# Minibinder design against a Sutcliffiella CdiI immunity protein

Target, a CdiI immunity protein domain-containing protein from Sutcliffiella (possibly a single domain of it): MVKYEKLINYISYFDNDLVECCSWTSTSKGQFAYPDYEEVFLNFIDECNSTDLIVHDYFEVLKEIDREDYEKKIAEADLHVLKAVLTHYIRAERFSEGSWDYAFKRGIFLKILYRLKELNA

Starting binder, 64 residues: SARAELYRELIALYDRVKGQLSEEDQEKFEAIIAAGRDGDPAFSNMLYNFMRDHYKLASDFINR

Backbone model:
């Protein structure tokens, strides 16, 4: 079995312009909106969390890279940097709801998966 | 909610590490807590920057 094959198989999901990863739900009392993520997307997140791609020291790996530049680093990242960038985006929803949708819409997960596929070839 | 739980965990972290922080960093942390309480749109960025700068003290919080 090719390492990370289950994750790499998600490329077809992310590389589909007709897919949205969530819908946005407002409460009846509020102006508050929050994302209601689709099951397929949540399964992708769970799969990431089950692999050694999630690294607890990701802030240390990324400390010399400005957060605005993380996306630019993906295309040529080695596996060490790629793990840290993936971990950053997986953890971002905890800090700010909707961060996963933002990353989805920018094609960040797709870029990470393509780079992972290149490195695993 | 996930925000309410995050906020409670943040307060618990502060209680654990306050004595290890400079007065300046205590003030920053307390400002983050106030921003979270008040719904300040800067909260997430302030929290992220603080955790990046202090990740060794906050590792178990960051990696939950």
């Amino acid at each position: 079995m090719v390492k990370y094959e289950k994750l790499i198989n998600y490329i077809s999901y992310f590389d589909n312009d007709l897919v949205e990863c969530c819908s946005w739900t407002s409460t009846s009392k509020g102006q508050f909106a929050y994302p209601d993520y689709e099951e397929v997307f949540l399964n992708f997140i769970d799969e990431c969390n089950s692999t050694d791609l999630i690294v607890h020291d990701y802030f240390e790996v990324l400390k010399e890279i400005d957060r605005e530049d993380y996306e630019k680093k993906i295309a040529e990242a080695d596996l060490h940097v790629l793990k840290a960038v993936l971990t950053h985006y997986i953890r971002a929803e905890r800090f700010s709801e909707g961060s996963w949708d933002y990353a989805f819409k920018r094609g960040i997960f797709l870029k990470i998966l393509y780079r992972l596929k290149e490195l695993n070839a | 909610s996930a925000r309410a739980e995050l906020y409670r965990e943040l307060i618990a972290l502060y209680d654990r590490v306050k004595g290890q922080l400079s007065e300046e960093d205590q003030e920053k942390f307390e400002a983050i807590i106030a921003a979270g309480r008040d719904g300040d749109p800067a909260f997430s960025n302030m929290l992220y920057n603080f955790m990046r700068d202090h990740y060794k003290l906050a590792s178990d919080f960051i990696n939950r």

The target site combined aromatic residues (Y58, F59, H88, F95) with charged ones (E60, R67, R91, R94), all in helices, beside loop residues such as H56. The binder met it mainly through helix 3 and the C-terminal tail, while L6 and E9 of helix 1 reached the target's R94.

All structures and binding outcomes here were computed from modelled interfaces, not measured. Each candidate was made from, and compared with, the parent: the best design up to that point.

## 1. L47->F / I62->Y

This candidate was less likely to bind, by the model. In the parent's helix 3, L47 lay against the target's F95, while I62 packed on the target's Y58 and F59 and hydrogen-bonded through its backbone to R91. The candidate could not be placed reliably. Larger rings may have crowded these aromatic surfaces, though either mutation could have been responsible.

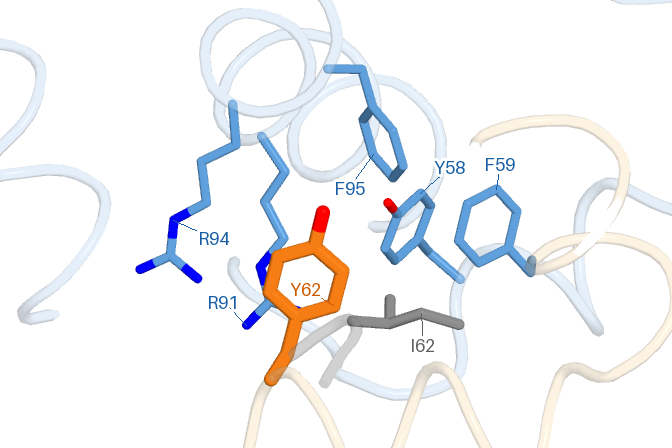
I62->Y near target Y58, F59, R91, R94 and F95, with the old side chain gray, the new one orange and target residues blue. Each close-up shows one of several predicted models, with close polar atoms joined by dashes; the text follows the consensus of the predictions, so the two can differ.

## 2. N45->Q / N63->D

The model rated this pair less likely to bind. N45 in helix 3 had hydrogen-bonded to the target's R67, and N63 in the tail to the target's R91 and H56 backbone. No dependable pose emerged. Glutamine lengthens the reach of an amide, and aspartate cannot donate a side-chain hydrogen bond, so either could have upset this polar fit.

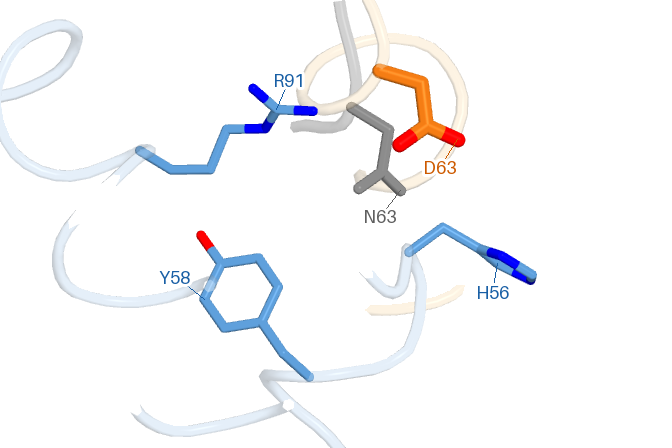
N63->D with target H56, Y58 and R91.

## 3. N49->D

Predicted likelihood of binding was about the same, and the parent was kept. N49 in helix 3 had only grazed the target's R67. Aspartate formed a salt bridge with it, and the binder's N63 gained packing against target R91. The charge pair may have returned little more than it cost in lost hydration.

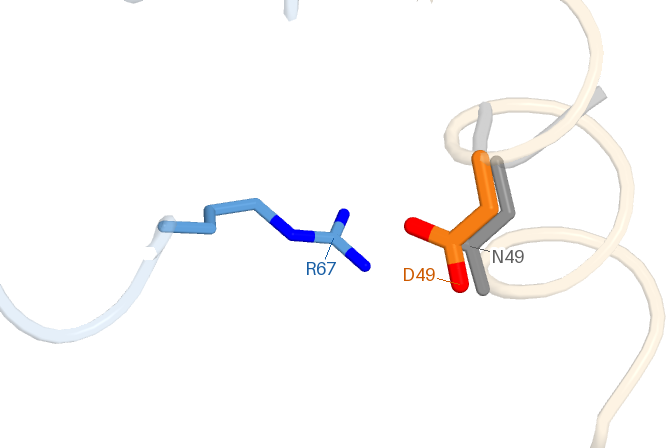
N49->D beside target R67.

## 4. M51->Q

Binding became less likely in the model. M51 in helix 3 had rested on the target's F95, and the glutamine version had no trustworthy placement. The side chains are similar in length, which suggests that the trouble was putting a polar amide against a hydrophobic ring.

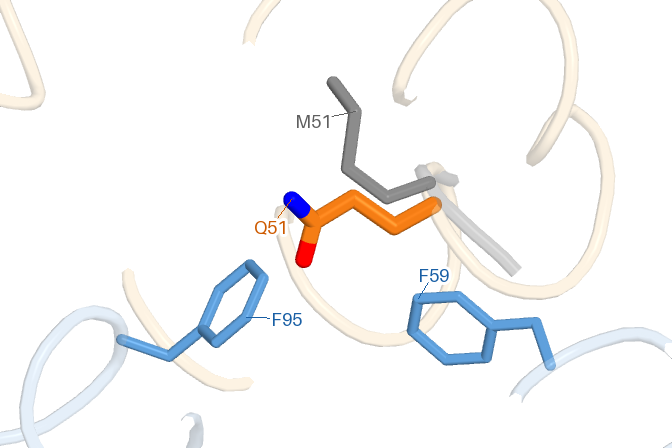
M51->Q, laid onto the parent's pose, with target F59 and F95.

## 5. E9->F / R64->N

Together these mutations left the binder less likely to bind, by the model. E9 in helix 1 had formed a salt bridge with the target's R94, while the binder's terminal R64 held a like charge near that same arginine. The new arrangement was uncertain. Losing the bridge may have outweighed any relief from repulsion, but the effects were not separated.

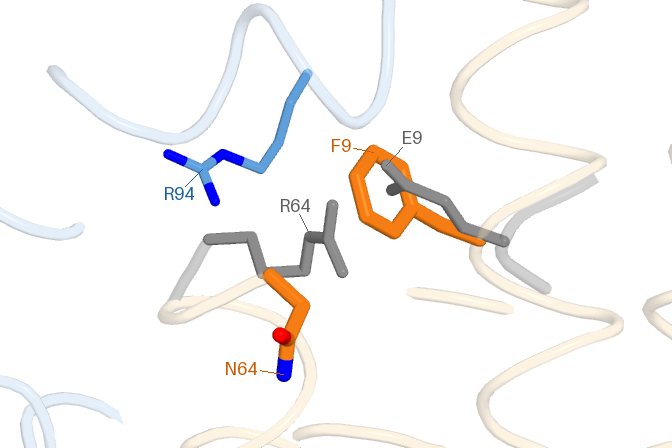
E9->F / R64->N around target R94.

## 6. N49->L

The model found this candidate about as likely to bind as the parent, which stayed in place. The slight contact between binder N49 and target R67 could not be compared with leucine's, because the new pose was unreliable. With aspartate also neutral, position 49 appeared to contribute little.

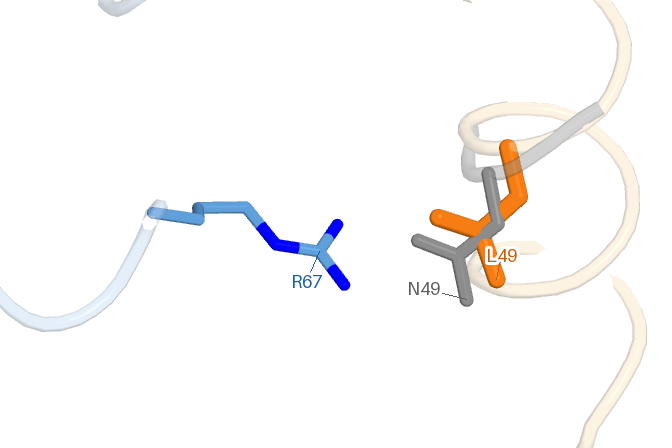
N49->L beside target R67.

## 7. Y48->M / R52->F

This candidate was predicted to be less likely to bind. In helix 3, Y48 had packed against target F59, R67 and H88, and R52 against F59. The model settled on no clear complex. Methionine lacks tyrosine's broad, flat face and phenylalanine lacks arginine's flexibility, so either might have fitted poorly around F59.

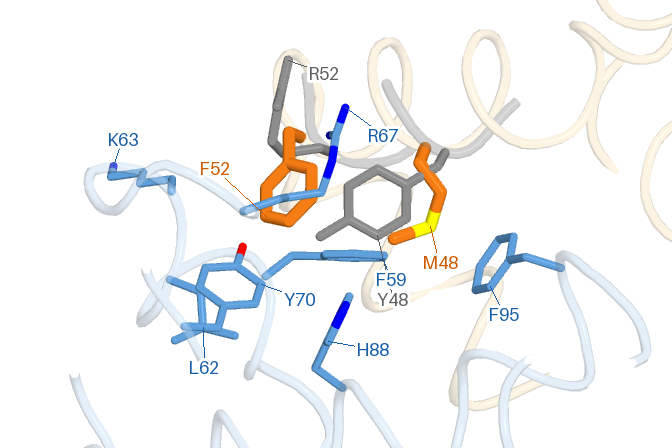
Y48->M / R52->F among target F59, L62, K63, R67, Y70, H88 and F95.

## 8. E9->A / Y48->E

By the model, the pair made binding less likely. It removed both the binder's salt bridge to target R94 and its ring against target F59, R67 and H88, and the resulting pose was doubtful. Glutamate could in principle pair with R67, but would probably replace little of that packing. Neither loss was tested alone.

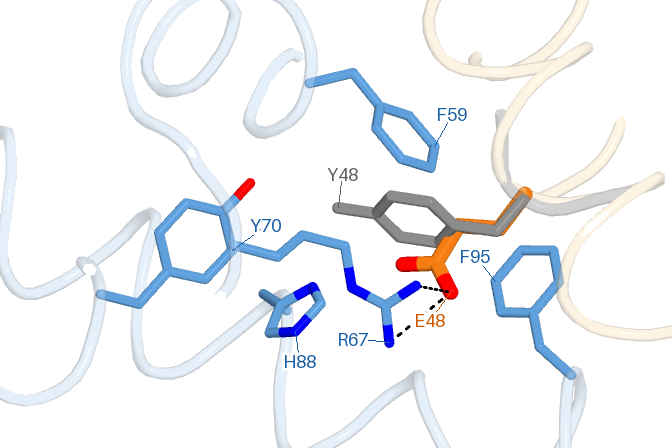
Y48->E with target F59, R67, Y70, H88 and F95.

## 9. S44->N

The modelled likelihood of binding hardly moved, so the mutation was not kept. S44 in helix 3 had hydrogen-bonded to the backbone of target F95. Asparagine packed on the neighbouring S96 instead, apparently an even trade.

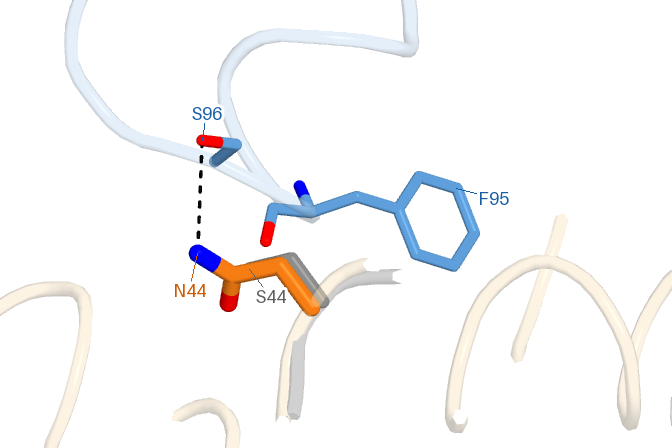
S44->N next to target F95 and S96.

## 10. S44->T

Threonine made the design less likely to bind, by the model. It retained a hydroxyl like the one serine had offered to the target's F95 backbone, yet gave no reliable pose. Since unbranched asparagine was tolerated, branching close to the binder's backbone may have been the difficulty.

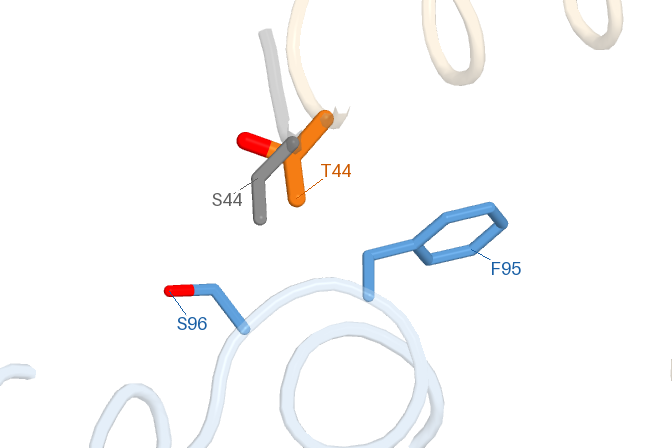
S44->T next to target F95 and S96.

## 11. N45->W / Y55->N

The prediction was for a design less likely to bind. In helix 3, N45 had hydrogen-bonded to target R67, while Y55 had packed on target F59 and E60 and hydrogen-bonded to E60. The candidate's contacts could not be established. Tryptophan may have been too bulky at 45, or asparagine too short at 55.

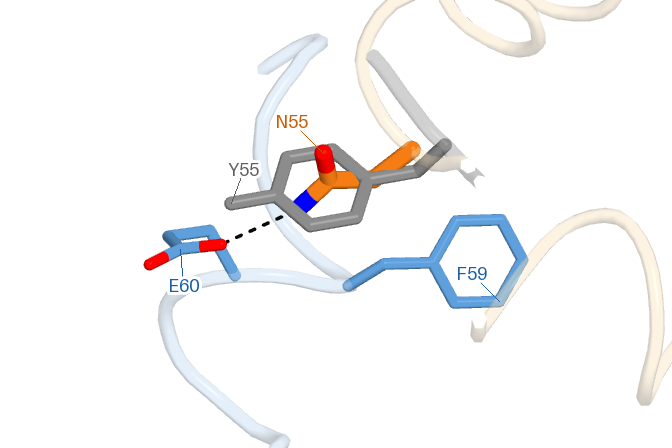
Y55->N with target F59 and E60.

## 12. A2->K / R64->P

This candidate was more likely to bind, by the model, and became the parent. A2 in helix 1 had made no steady contact, and lysine only brushed the target's E97. At the tail, proline packed on target R94 where arginine had placed a like charge. The binder's S44 also gained packing on target S96. Exchanging repulsion for packing was a plausible explanation, although this pair did not isolate it.

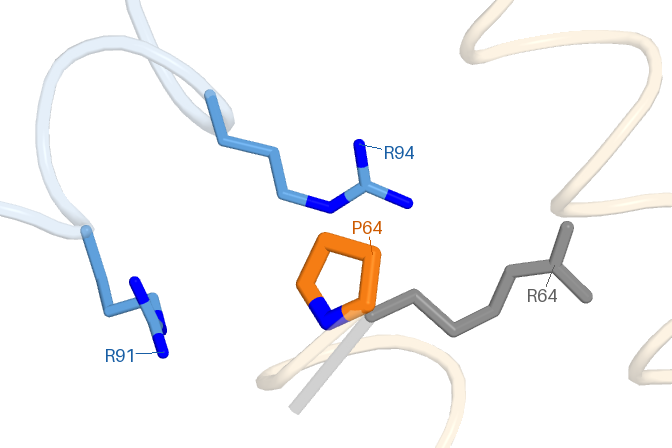
R64->P near target R91 and R94.

## 13. S44->V / Y55->P

The model judged this candidate far less likely to bind. Valine removed the hydroxyl that bonded to the target's F95 backbone and, like threonine, added a branch. Proline removed the tyrosine that met target F59 and E60, and could also have distorted helix 3. With no credible pose, the cause remained unresolved.

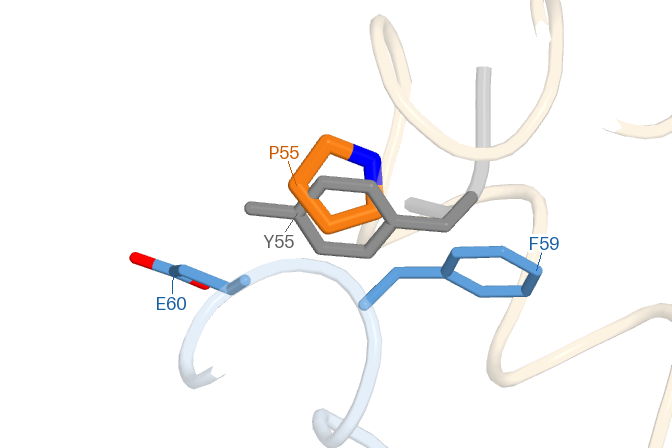
Y55->P with target F59 and E60.

## 14. F61->Y

This single mutation made binding far more likely in the model and was carried forward. At the end of helix 3, tyrosine kept the backbone hydrogen bond that phenylalanine had made to target R94. Elsewhere, the binder's R3 gained a salt bridge with target E97. The added hydroxyl showed no new target contact of its own, so the contacts did not fully explain so large a gain.

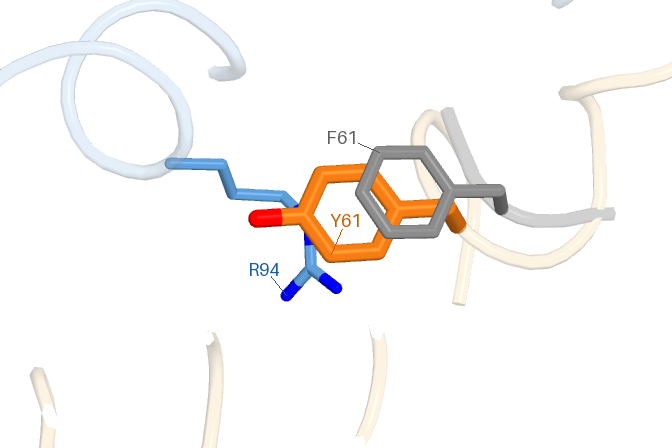
F61->Y beside target R94.

## 15. Y55->S / P64->R

Relative to the new parent, this design was predicted to be far less likely to bind. Y55 had packed on target D57 and F59 and hydrogen-bonded to E60, whereas serine kept only the F59 contact. Arginine at 64 merely skimmed target R91 and R94, giving up proline's packing. The binder's Y61 gained packing on R94, but its R3 lost the bridge to target E97. Both mutations thinned the interface, and either may have mattered.

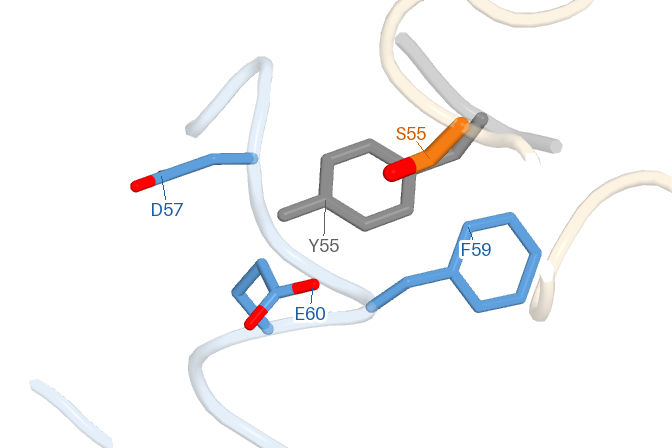
Y55->S with target D57, F59 and E60.

## 16. R3->K / Y48->E

Binding was far less likely for this pair, by the model. R3 in helix 1 had packed on target F32 and paired with E97, while Y48 had contacted target F59, R67, H88 and F95. No convincing complex was obtained. Lysine preserved the charge, making the replacement of a well-packed ring by an acid the stronger suspect, though not a proven one.

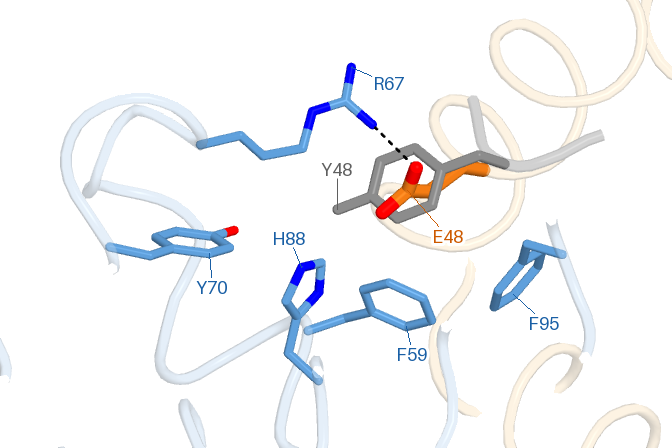
Y48->E among target F59, R67, Y70, H88 and F95.

## 17. P64->R

Restoring arginine alone left the design far less likely to bind in the model. Proline's packing on target R94 dwindled to a glancing contact. The binder's Y55 lost its hydrogen bond to target E60, and its N63 exchanged a bond to the target's H56 backbone for one to that side chain. Proline probably helped by restraining the tail and keeping positive charge away from R94. This reversal could also have accounted for the decline in candidate 15.

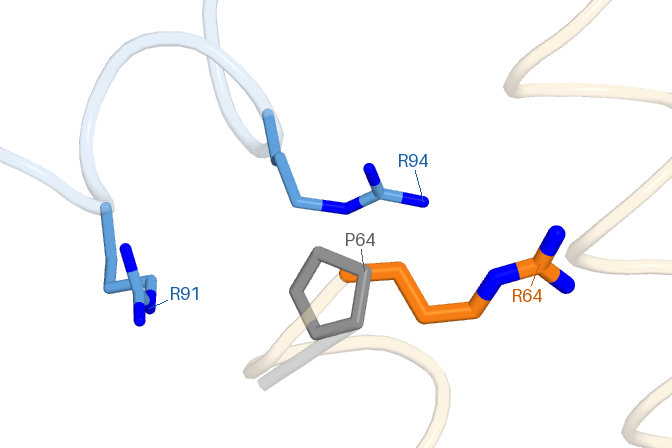
P64->R near target R91 and R94.

## 18. G39->Y / S59->N

The model rated this candidate more likely to bind, and it replaced the parent. Neither original residue had touched the target consistently. Y39, in the loop before helix 3, now packed on target F32, while N59 in helix 3 lightly touched target H56. The added aromatic contact seemed the likelier contributor, but was not isolated. The gain came despite losing the salt bridge from binder R3 to target E97.

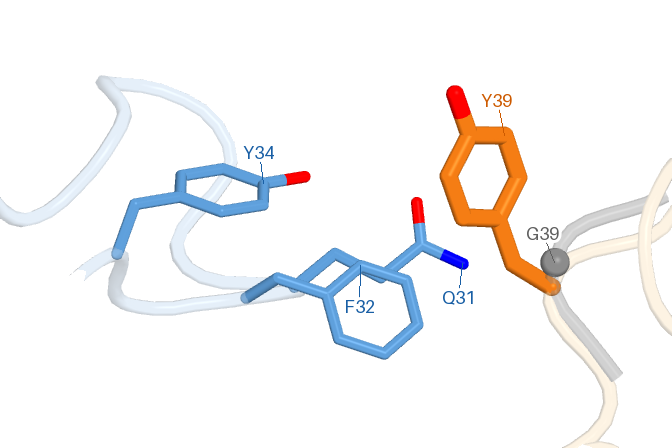
G39->Y with target Q31, F32 and Y34.

## 19. Y48->E / R52->S

These mutations made the binder far less likely to bind, by the model, and were dropped. Y48 had packed against target F59, R67, H88 and F95, with R52 also covering F59. The candidate's position was left uncertain. Shorter polar side chains probably stripped too much packing from the middle of helix 3.

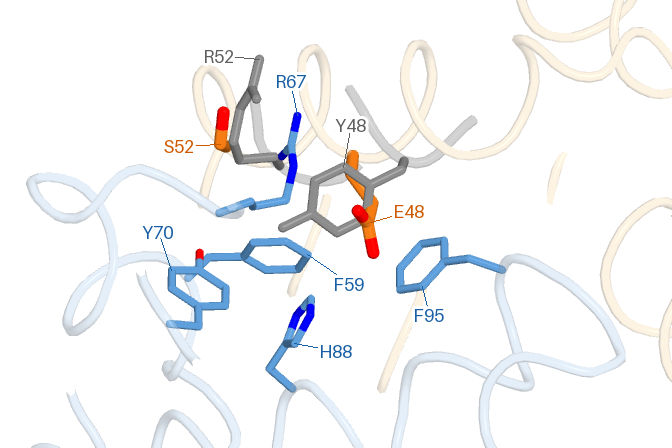
Y48->E / R52->S with target F59, R67, Y70, H88 and F95.

## What the predictions favor at this site

The best design was candidate 18, carrying A2->K / G39->Y / S59->N / F61->Y / R64->P. It was far more likely to bind than the start, by the model, and its interface was predicted with confidence.

Final sequence: SKRAELYRELIALYDRVKGQLSEEDQEKFEAIIAAGRDYDPAFSNMLYNFMRDHYKLANDYINP

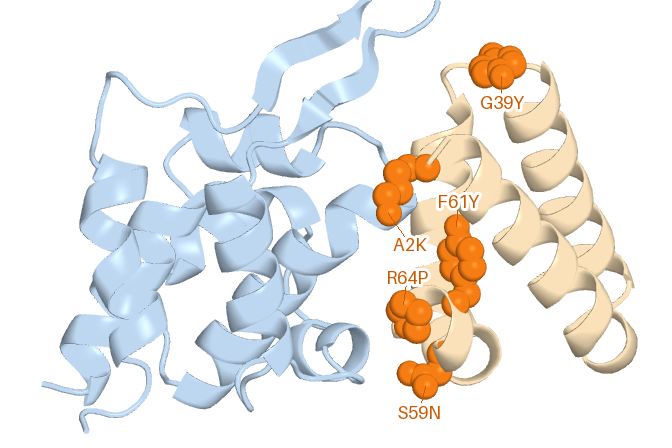
The final complex, with the target pale blue, the binder pale orange and side chains that differ from the start as orange spheres.

The predictions favored covering the target's Y58, F59 and F95 with helix 3: aliphatic side chains at binder positions 47, 51 and 62, tyrosines at 48 and 55, and arginine's long chain at 52. Every candidate altering these fared worse, although only M51 was tested alone.

Around target R94, the favored binder kept L6 for packing and an acid at 9, and added Y61 and P64, the additions best supported by single mutations. Small polar residues at 44, 45 and 63 supplied hydrogen bonds to the target's F95 backbone, R67, and H56 and R91, respectively. Tyrosine at 39 extended the interface to target F32, with its own contribution uncertain.

The predictions argued against arginine at binder position 64, a polar amide at 51, branching at 44 and, from paired mutations only, an acid at 48. An extra salt bridge from position 49 brought no clear benefit.